How does a small helical protein hold on to a surface that mixes greasy, aromatic and charged side chains? It has to cover hydrocarbon without stranding polar groups, and find hydrogen-bond partners that repay the cost of shedding water. That is the problem posed by our target, a Uma2 family endonuclease from a Planctomycetota bacterium.

The target sequence: MVTQAWTAERFAEEKFDLPDAGRWHELEAGELVQLEPPDTLHGTAVLNFSRELGRYLQEYREGYACYELGLIVQRRPDTVRVPAISYFASGPAFAETDAIVTETRPALVVEVPSTPLRRRGLTDRIQTYLQWGVPYVLVLDPQTRGVQFHSHTRQVLRLSESDVFATEPDWLIPGLDRPLLPGFAIAVASIYAEPEWWNPGRRR

The starting minibinder, 73 residues long: KLSKKFKAVVEKAAEYPSLIQSVFILYEQFAPTDPEDIREAIELLEKVLEKTEDPEQRERLQEMIDELKEKLE

Backbone model:
């Protein structure tokens, strides 16, 4: 049997020739793996959260968000994880937002474990990000309709649907002299609001 | 030129309904400003609209298409 290990570069080059434009694929130690396709609850949470983050970043204007960016968390053999959202507090221009893979560590990774298979892998994924050097991991959990905020220096913050997720001034980004997303806040319930109709008041 | 991520997802969205939310997300990030790219995006989005049955999703798609057409004047 002849099997060539996948590199992150090969993944980036061939990704869009895969089923579903490669959205549900990652690399695990040089092997291409296909994850369970996410359900509508995943899409709803990502859309709602990304809209609030996008509005905030238009005002704050420090850093940028990337969607479905491959994070090269291990080399030789290559492991690539594709979280829903990656936020970079500094770095090159927004032109890199169309990149397929990167070795640059985001300041925040957002995961959305909407299906049973994705939930079973969640703990390992969080540890992989933290050990790789991502300081903060946010979990948007459609099943519980809650939020978990992970870091290597504090206990997990768990919020319910009745809470507001708000960044704290002491959530510092290592290597930068500033907090993560200062002043950002989102009602947890709004992350999971059903998209069956659109509220005109959100268009401003 | 049109975003690779946006184009790849939109081209597949008519066949894979779970991709429709990703179309909305990527549009917010990658909506084109160049006339040639705008025309390409409209063409792709109209194909998705043709295959989309959910009324709210159809309304959202139509809003995106109308917004792009306004930019062409």
């Amino acid at each position: 049997m002849v099997t060539q290990a996948w590199t992150a570069e090969r993944f980036a080059e061939e990704k869009f020739d895969l089923p579903d434009a490669g959205r549900w694929h990652e690399l695990e130690a040089g092997e291409l793996v296909q994850l369970e396709p996410p359900d509508t609850l995943h899409g709803t949470a990502v859309l709602n959260f990304s809209r609030e983050l996008g509005r905030y970043l238009q005002e704050y204007r420090e850093g940028y968000a990337c969607y479905e960016l491959g994070l090269i968390v291990q080399r030789r053999p290559d492991t690539v994880r594709v979280p829903a959202i990656s936020y970079f507090a500094s770095g090159p221009a927004f032109a890199e937002t169309d990149a397929i893979v990167t070795e640059t560590r985001p300041a925040l990774v957002v995961e959305v474990p909407s299906t049973p298979l994705r939930r079973r892998g969640l703990t390992d994924r969080i540890q992989t990000y933290l050990q790789w050097g991502v300081p903060y991991v946010l979990v948007l959990d459609p099943q519980t309709r809650g939020v978990q905020f992970h870091s290597h220096t504090r206990q997990v913050l768990r919020l319910s649907e009745s809470d507001v997720f708000a960044t704290e001034p002491d959530w510092l980004i290592p290597g930068l002299d500033r907090p993560l997303l200062p002043g950002f806040a989102i009602a947890v319930a709004s992350i999971y609001a059903e998209p069956e109709w659109w509220n005109p008041g959100r268009r401003r | 030129k049109l975003s690779k991520k946006f184009k790849a997802v939109v081209e597949k969205a008519a066949e894979y309904p779970s991709l429709i939310q990703s179309v909305f997300i990527l549009y917010e990030q990658f909506a084109p400003t160049d006339p040639e790219d705008i025309r390409e995006a409209i063409e792709l989005l109209e194909k998705v609209l043709e295959k989309t049955e959910d009324p709210e999703q159809r309304e959202r798609l139509q809003e995106m298409i109308d917004e792009l057409k306004e930019k062409l004047e």

Every structure and every verdict on binding here is computed; none comes from an experiment.

At the start, the binder's second helix rests I25 against target V46, L47 and Y67, pairs E28 with target R51, and hydrogen-bonds Q29 to the backbone of target A65. Its first helix reaches target F16 and D98, and its fourth meets target W197. All edits are to the binder, and each design is made from, and compared with, the best so far, which we call the parent sequence.

We begin with P17->F, and predicted binding is reduced. The proline, in the second helix, has no steady contact with the target, and with phenylalanine the complex cannot be modelled reliably. Proline may help shape the start of this helix, but the contacts offer no explanation.

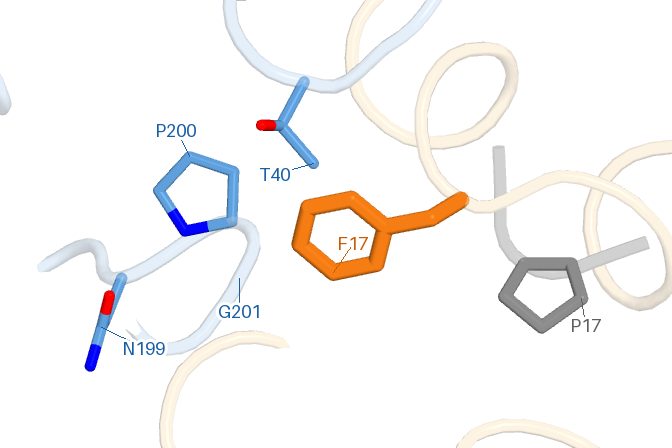
P17->F beside target T40, N199, P200 and G201, with the old side chain in gray, the new one in orange and target residues in blue. Only one of the repeated predictions is pictured each time, with dashes for its possible hydrogen bonds; the discussion ignores those that don't recur across predictions.

The next design, S3->Y + L19->Y + E56->F, is a poorer predicted binder. In the parent sequence, S3 hydrogen-bonds to target D98, L19 leans on target R23, and E56 lies against target W197. With aromatic rings at all three, no dependable binding arrangement emerges. Crowding is plausible, though we cannot say where.

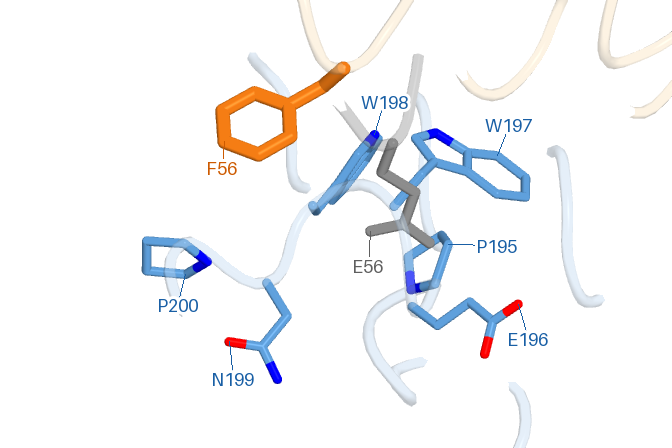
E56->F with target residues P195 through P200.

With Q29->H, predicted binding is improved. Histidine keeps glutamine's hydrogen bond to the target A65 backbone and its contact with Y67, while adding a hydrogen bond to S50 and contact with S50 and A65. The binder also shifts: F30 leaves target T97 and D98, V9 meets target F16, and Q21 and F24 engage target W198. The ring's fit and this reseating may both contribute. H29 joins the parent sequence.

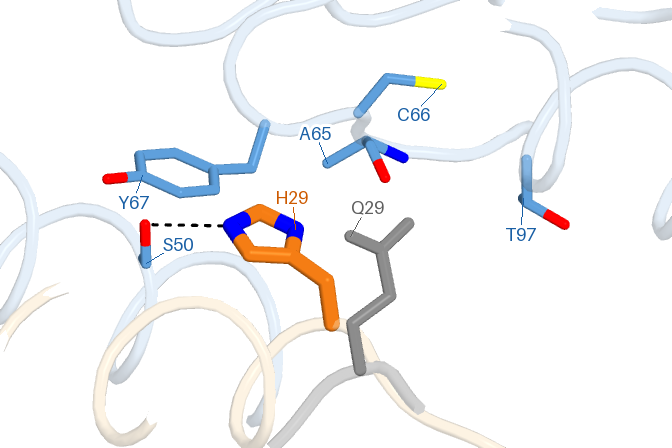
Q29->H among target S50, A65, C66, Y67 and T97.

Now I25->T + E28->Q, which gives a poorer predicted binder. Isoleucine nestles among target V46, L47, Y67 and W198, whereas the smaller, polar threonine only grazes G43, V46 and L47. Glutamine hydrogen-bonds to target S50 but gives up the salt bridge to R51. The binder moves again, and its L26 loses target Y67. Either edit could be costly.

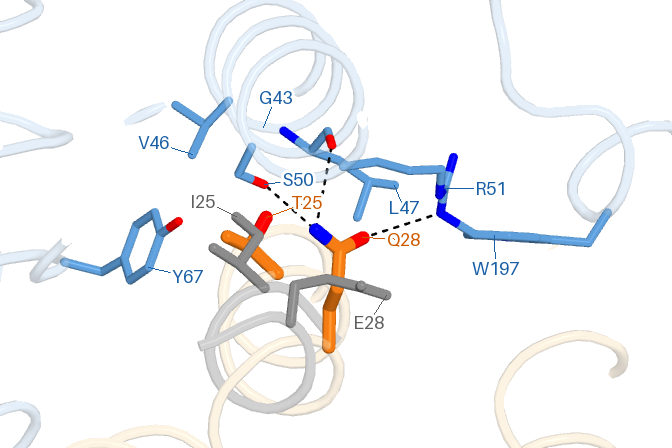
I25->T + E28->Q with target G43, V46, L47, S50, R51, Y67 and W197.

H29->L makes a much better predicted binder. Leucine sits against target S50 and A65, surrendering histidine's hydrogen bonds and, in this model, its contact with Y67; binder K5 also loses target I100. So a longer list of contacts need not mean a better design. The likely lesson is that this spot prefers a well-fitting hydrocarbon, which is cheaper to take out of water than a polar ring. We carry L29 forward.

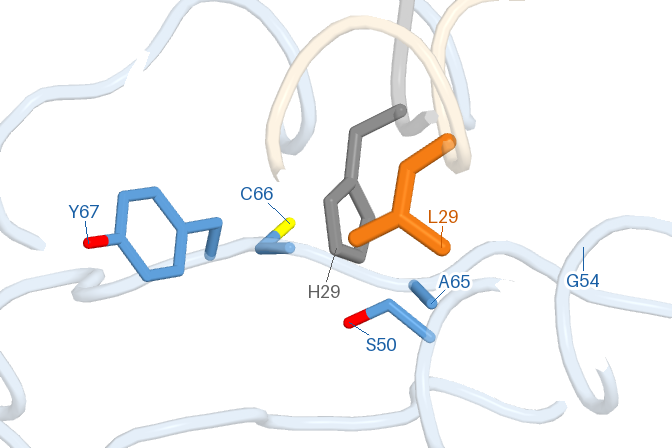
H29->L with target S50, G54, A65, C66 and Y67.

For E28->G + L29->Q, predicted binding is sharply reduced, and the binder's placement becomes uncertain. Glycine removes the side chain that pairs with target R51 and tends to loosen a helix, while glutamine returns a polar group to the spot beside target S50 and A65. The starting design does dock with Q29, so glutamine alone probably does not explain the uncertainty.

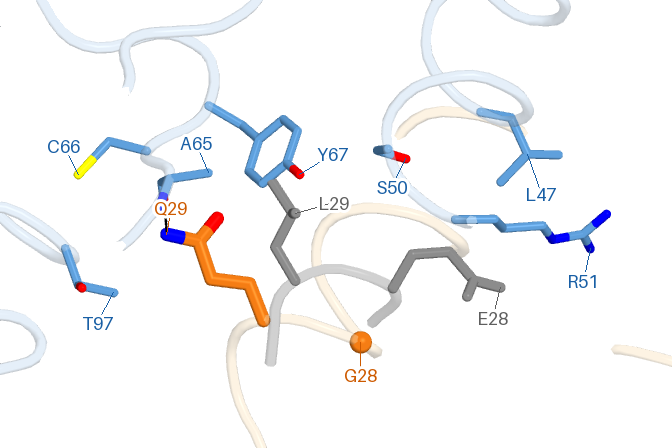
E28->G + L29->Q with target L47, S50, R51, A65, C66, Y67 and T97.

S18->A + Q21->F + E56->T is a far poorer predicted binder. Where serine brushes target R23, alanine makes a backbone hydrogen bond to it. Phenylalanine still touches target W198 but cannot make glutamine's hydrogen bond to its backbone. Threonine keeps target W197, loses R203 and removes a negative charge near E196. These mixed changes do not readily account for so large a drop.

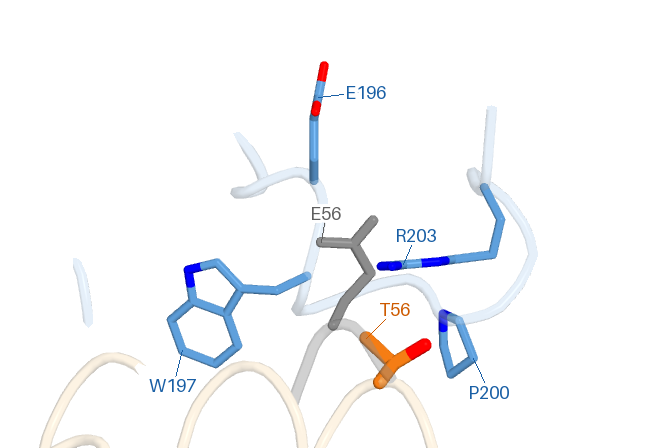
E56->T with target E196, W197, P200 and R203.

With Q21->Y alone, predicted binding is reduced. Tyrosine lies against target W198 and P200, but the hydrogen bond to the W198 backbone goes, and binder Q57 loses P200. Together with the phenylalanine design, this suggests that a slim, polar side chain suits position 21 better than an aromatic ring.

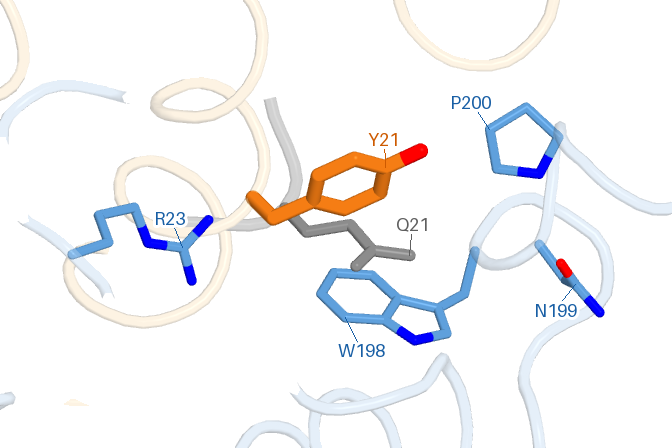
Q21->Y with target R23, W198, N199 and P200.

Then comes E28->I, and predicted binding is greatly reduced. Isoleucine keeps contact with target S50 and R51 and adds L47, but it cannot form the salt bridge. Meanwhile binder Q21, F24 and I25 all lose target W198. The glutamate seems to supply charge pairing, and perhaps also to hold the helix where its other residues can reach the tryptophan.

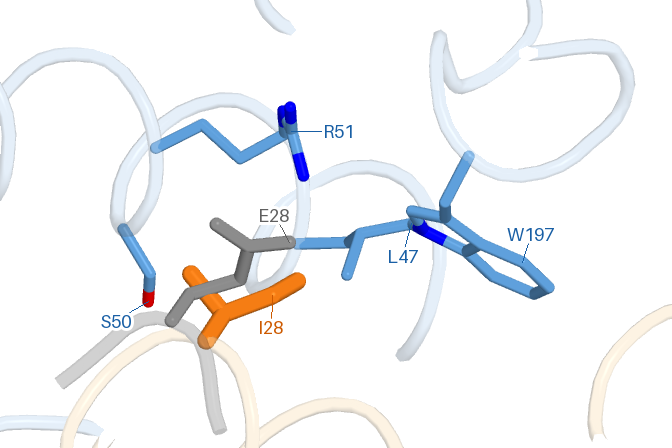
E28->I with target L47, S50, R51 and W197.

A8->K + E56->G yields a better predicted binder. Lysine, in the first helix, touches target F16 as alanine does. Glycine, in the fourth, gives up target R203 and most contact with W197, but removes the negative charge near E196. The hydrogen bond to the target W198 backbone passes from binder Q21 to Q57. Relief of repulsion may help, yet threonine also removes that charge in a design that fares badly, so neither edit can claim the gain. Both enter the parent sequence.

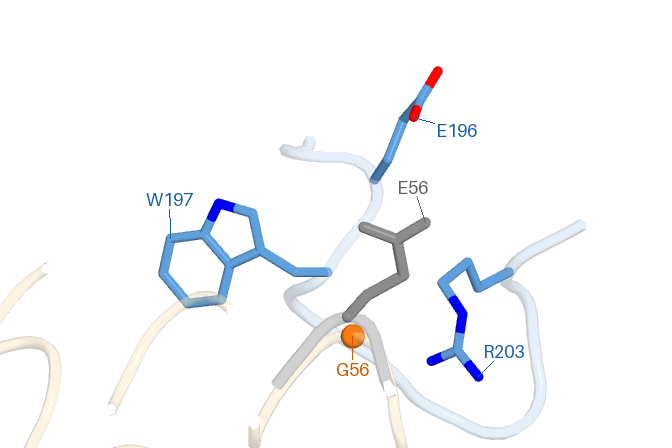
E56->G with target E196, W197 and R203.

Predicted binding is reduced for L19->A + E28->D + Q57->H. Alanine loses leucine's contacts with target A21 and R23. The shorter aspartate keeps the R51 salt bridge but no longer touches target S50, and binder L29 slips off A65. Histidine preserves glutamine's contacts with target W198 and P200 and adds W197. Keeping the charge pair is not enough here, possibly because too much close contact is lost.

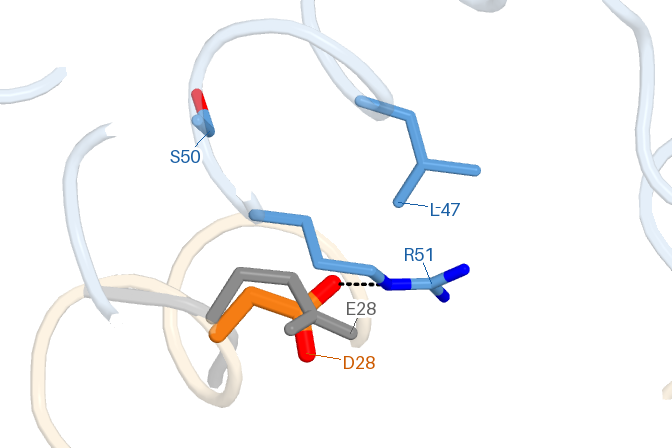
E28->D with target L47, S50 and R51.

In A14->G + S22->D + A31->N, predicted binding is improved. Position 14 has no steady target contact before or after. Aspartate keeps serine's hydrogen bond and contact with target Y67, despite bringing a like charge near E68, and asparagine, in a loop, newly reaches target Q58. Elsewhere binder K12, Y16 and S18 gain interactions with target A21, D20 and R23 respectively, while V9 loses F16. This wider grip may explain the gain, and all three edits stay.

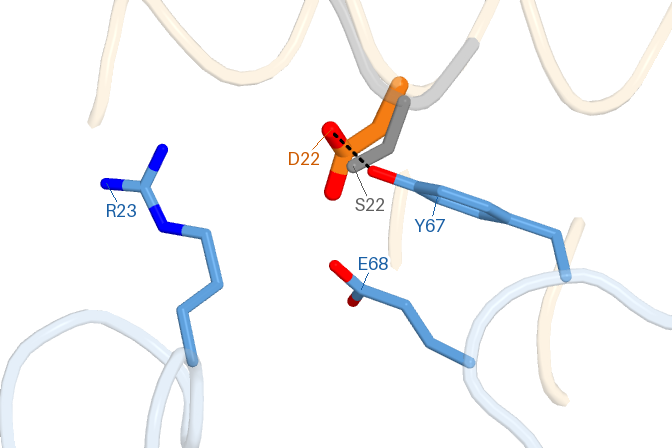
S22->D with target R23, Y67 and E68.

L19->Q + L29->V + R60->F is a much poorer predicted binder, with no trustworthy model of the complex. In the parent sequence, L19 touches target R23, L29 fits against S50, A65 and Y67, and R60 lies along W197. Valine may be too short to replace leucine, but the other edits could equally be responsible.

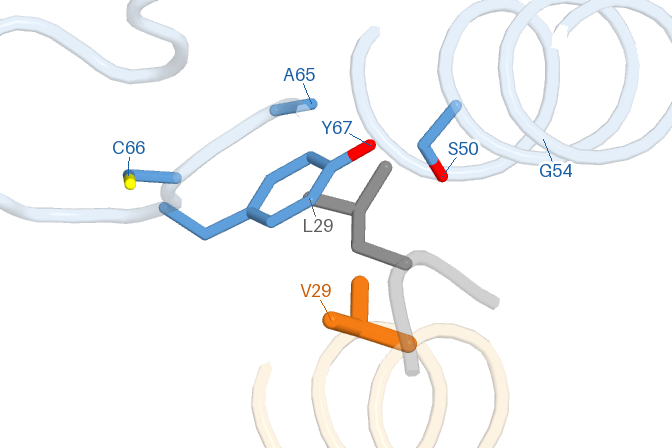
L29->V with target S50, G54, A65, C66 and Y67.

D22->E leaves predicted binding essentially unchanged. Glutamate retains the hydrogen bond and contact with target Y67, along with the like charge near E68. It also reaches target R23, and binder K5 picks up F16, without evident benefit. Either acid seems acceptable, and the parent sequence keeps D22.

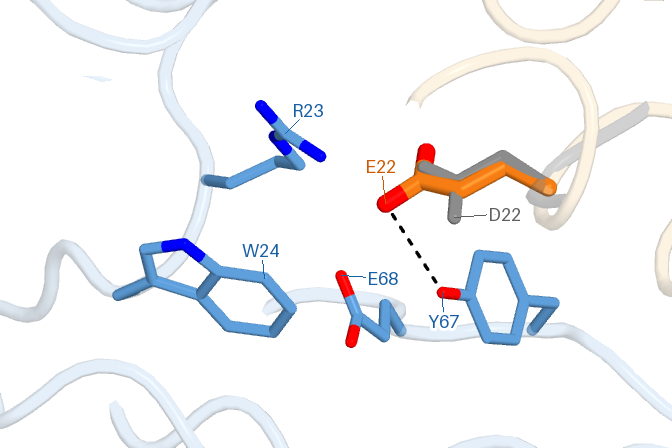
D22->E with target R23, W24, Y67 and E68.

With S3->Y + D22->S + R60->Q, predicted binding is markedly reduced. Position 3 swaps a faint touch on target D98 for one on A95. Serine keeps the interactions with target Y67, and glutamine keeps W197 while adding a hydrogen bond to it. Like-charge encounters with target E68 and R51 both disappear, which sounds helpful. Binder Y16 does lose its hydrogen bond to the target D20 backbone, but the contacts leave the size of the drop unexplained.

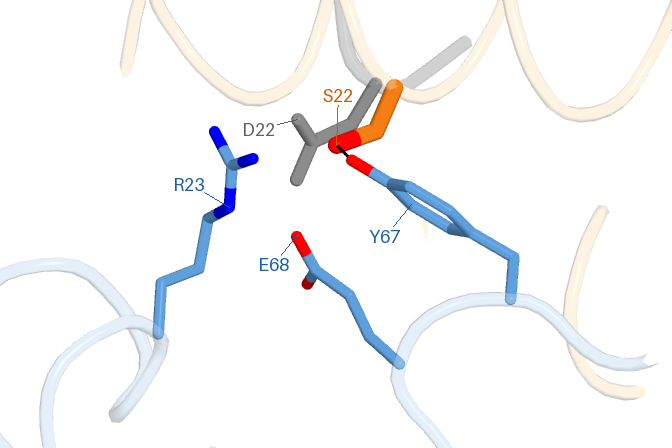
D22->S with target R23, Y67 and E68.

R60->A + K71->R also gives a far poorer predicted binder. Alanine still touches target W197 and removes the positive charge near R51, while position 71 loses its faint contact with target Q58. Farther away, binder K12, Y16 and L29 lose interactions with target A21, D20 and A65. Arginine's long, charged side chain may suit the tryptophan ring well enough to outweigh repulsion, though position 60 is never edited alone.

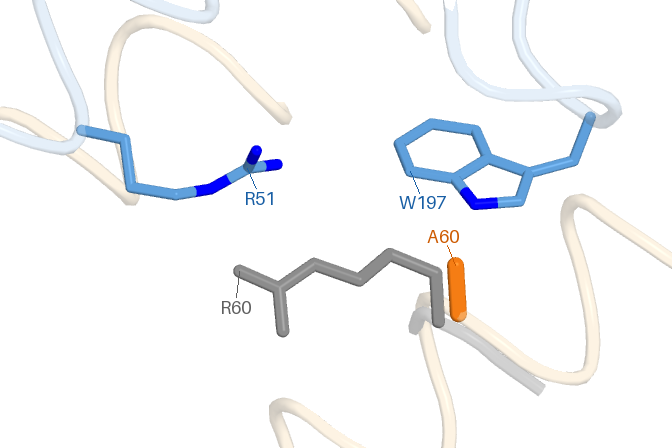
R60->A with target R51 and W197.

The best design overall therefore carries A8->K + A14->G + S22->D + Q29->L + A31->N + E56->G. It is a far better predicted binder than the start, and its interface is modelled with confidence.

Its sequence: KLSKKFKKVVEKAGEYPSLIQDVFILYELFNPTDPEDIREAIELLEKVLEKTEDPGQRERLQEMIDELKEKLE

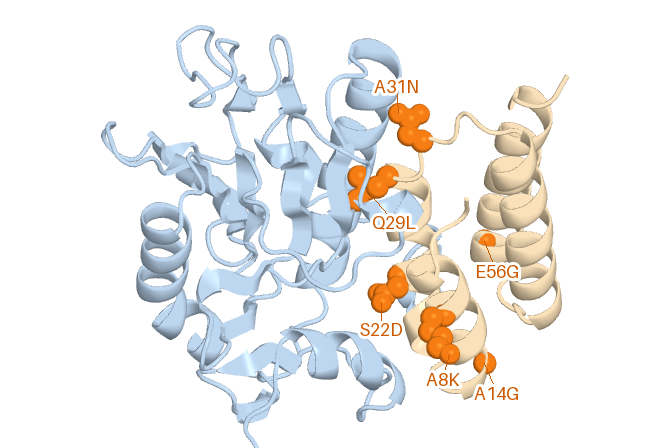
The whole final complex, with the target in pale blue, the binder in pale orange and side chains that differ from the start as orange spheres.

So what does this target want? The predictions favor an interface centred on the binder's second helix, with leucine at 29 against target S50, A65 and Y67, and glutamate at 28 pairing with R51. Single edits support both choices. They also favor glutamine over tyrosine at 21, beside target W198 and N199, and accept either acid at 22 as a hydrogen-bond partner for Y67.

With less certainty, because the edits come in groups, they favor hydrophobic bulk at 25 against target V46, L47, Y67 and W198, leucine at 19 against R23, and arginine at 60 against W197. Binder F24 and Q57 add contacts around target W197 to P200, and K12, Y16 and S18 hold the target loop from D20 to R23.

The predictions argue against aromatic rings at 17 and 21, polar side chains at 29, and trading the acid at 28 for hydrocarbon. Nor do they reliably reward adding contacts or removing every like-charge pair: what seems to count is whether each side chain suits its spot and lets the rest of the binder stay seated.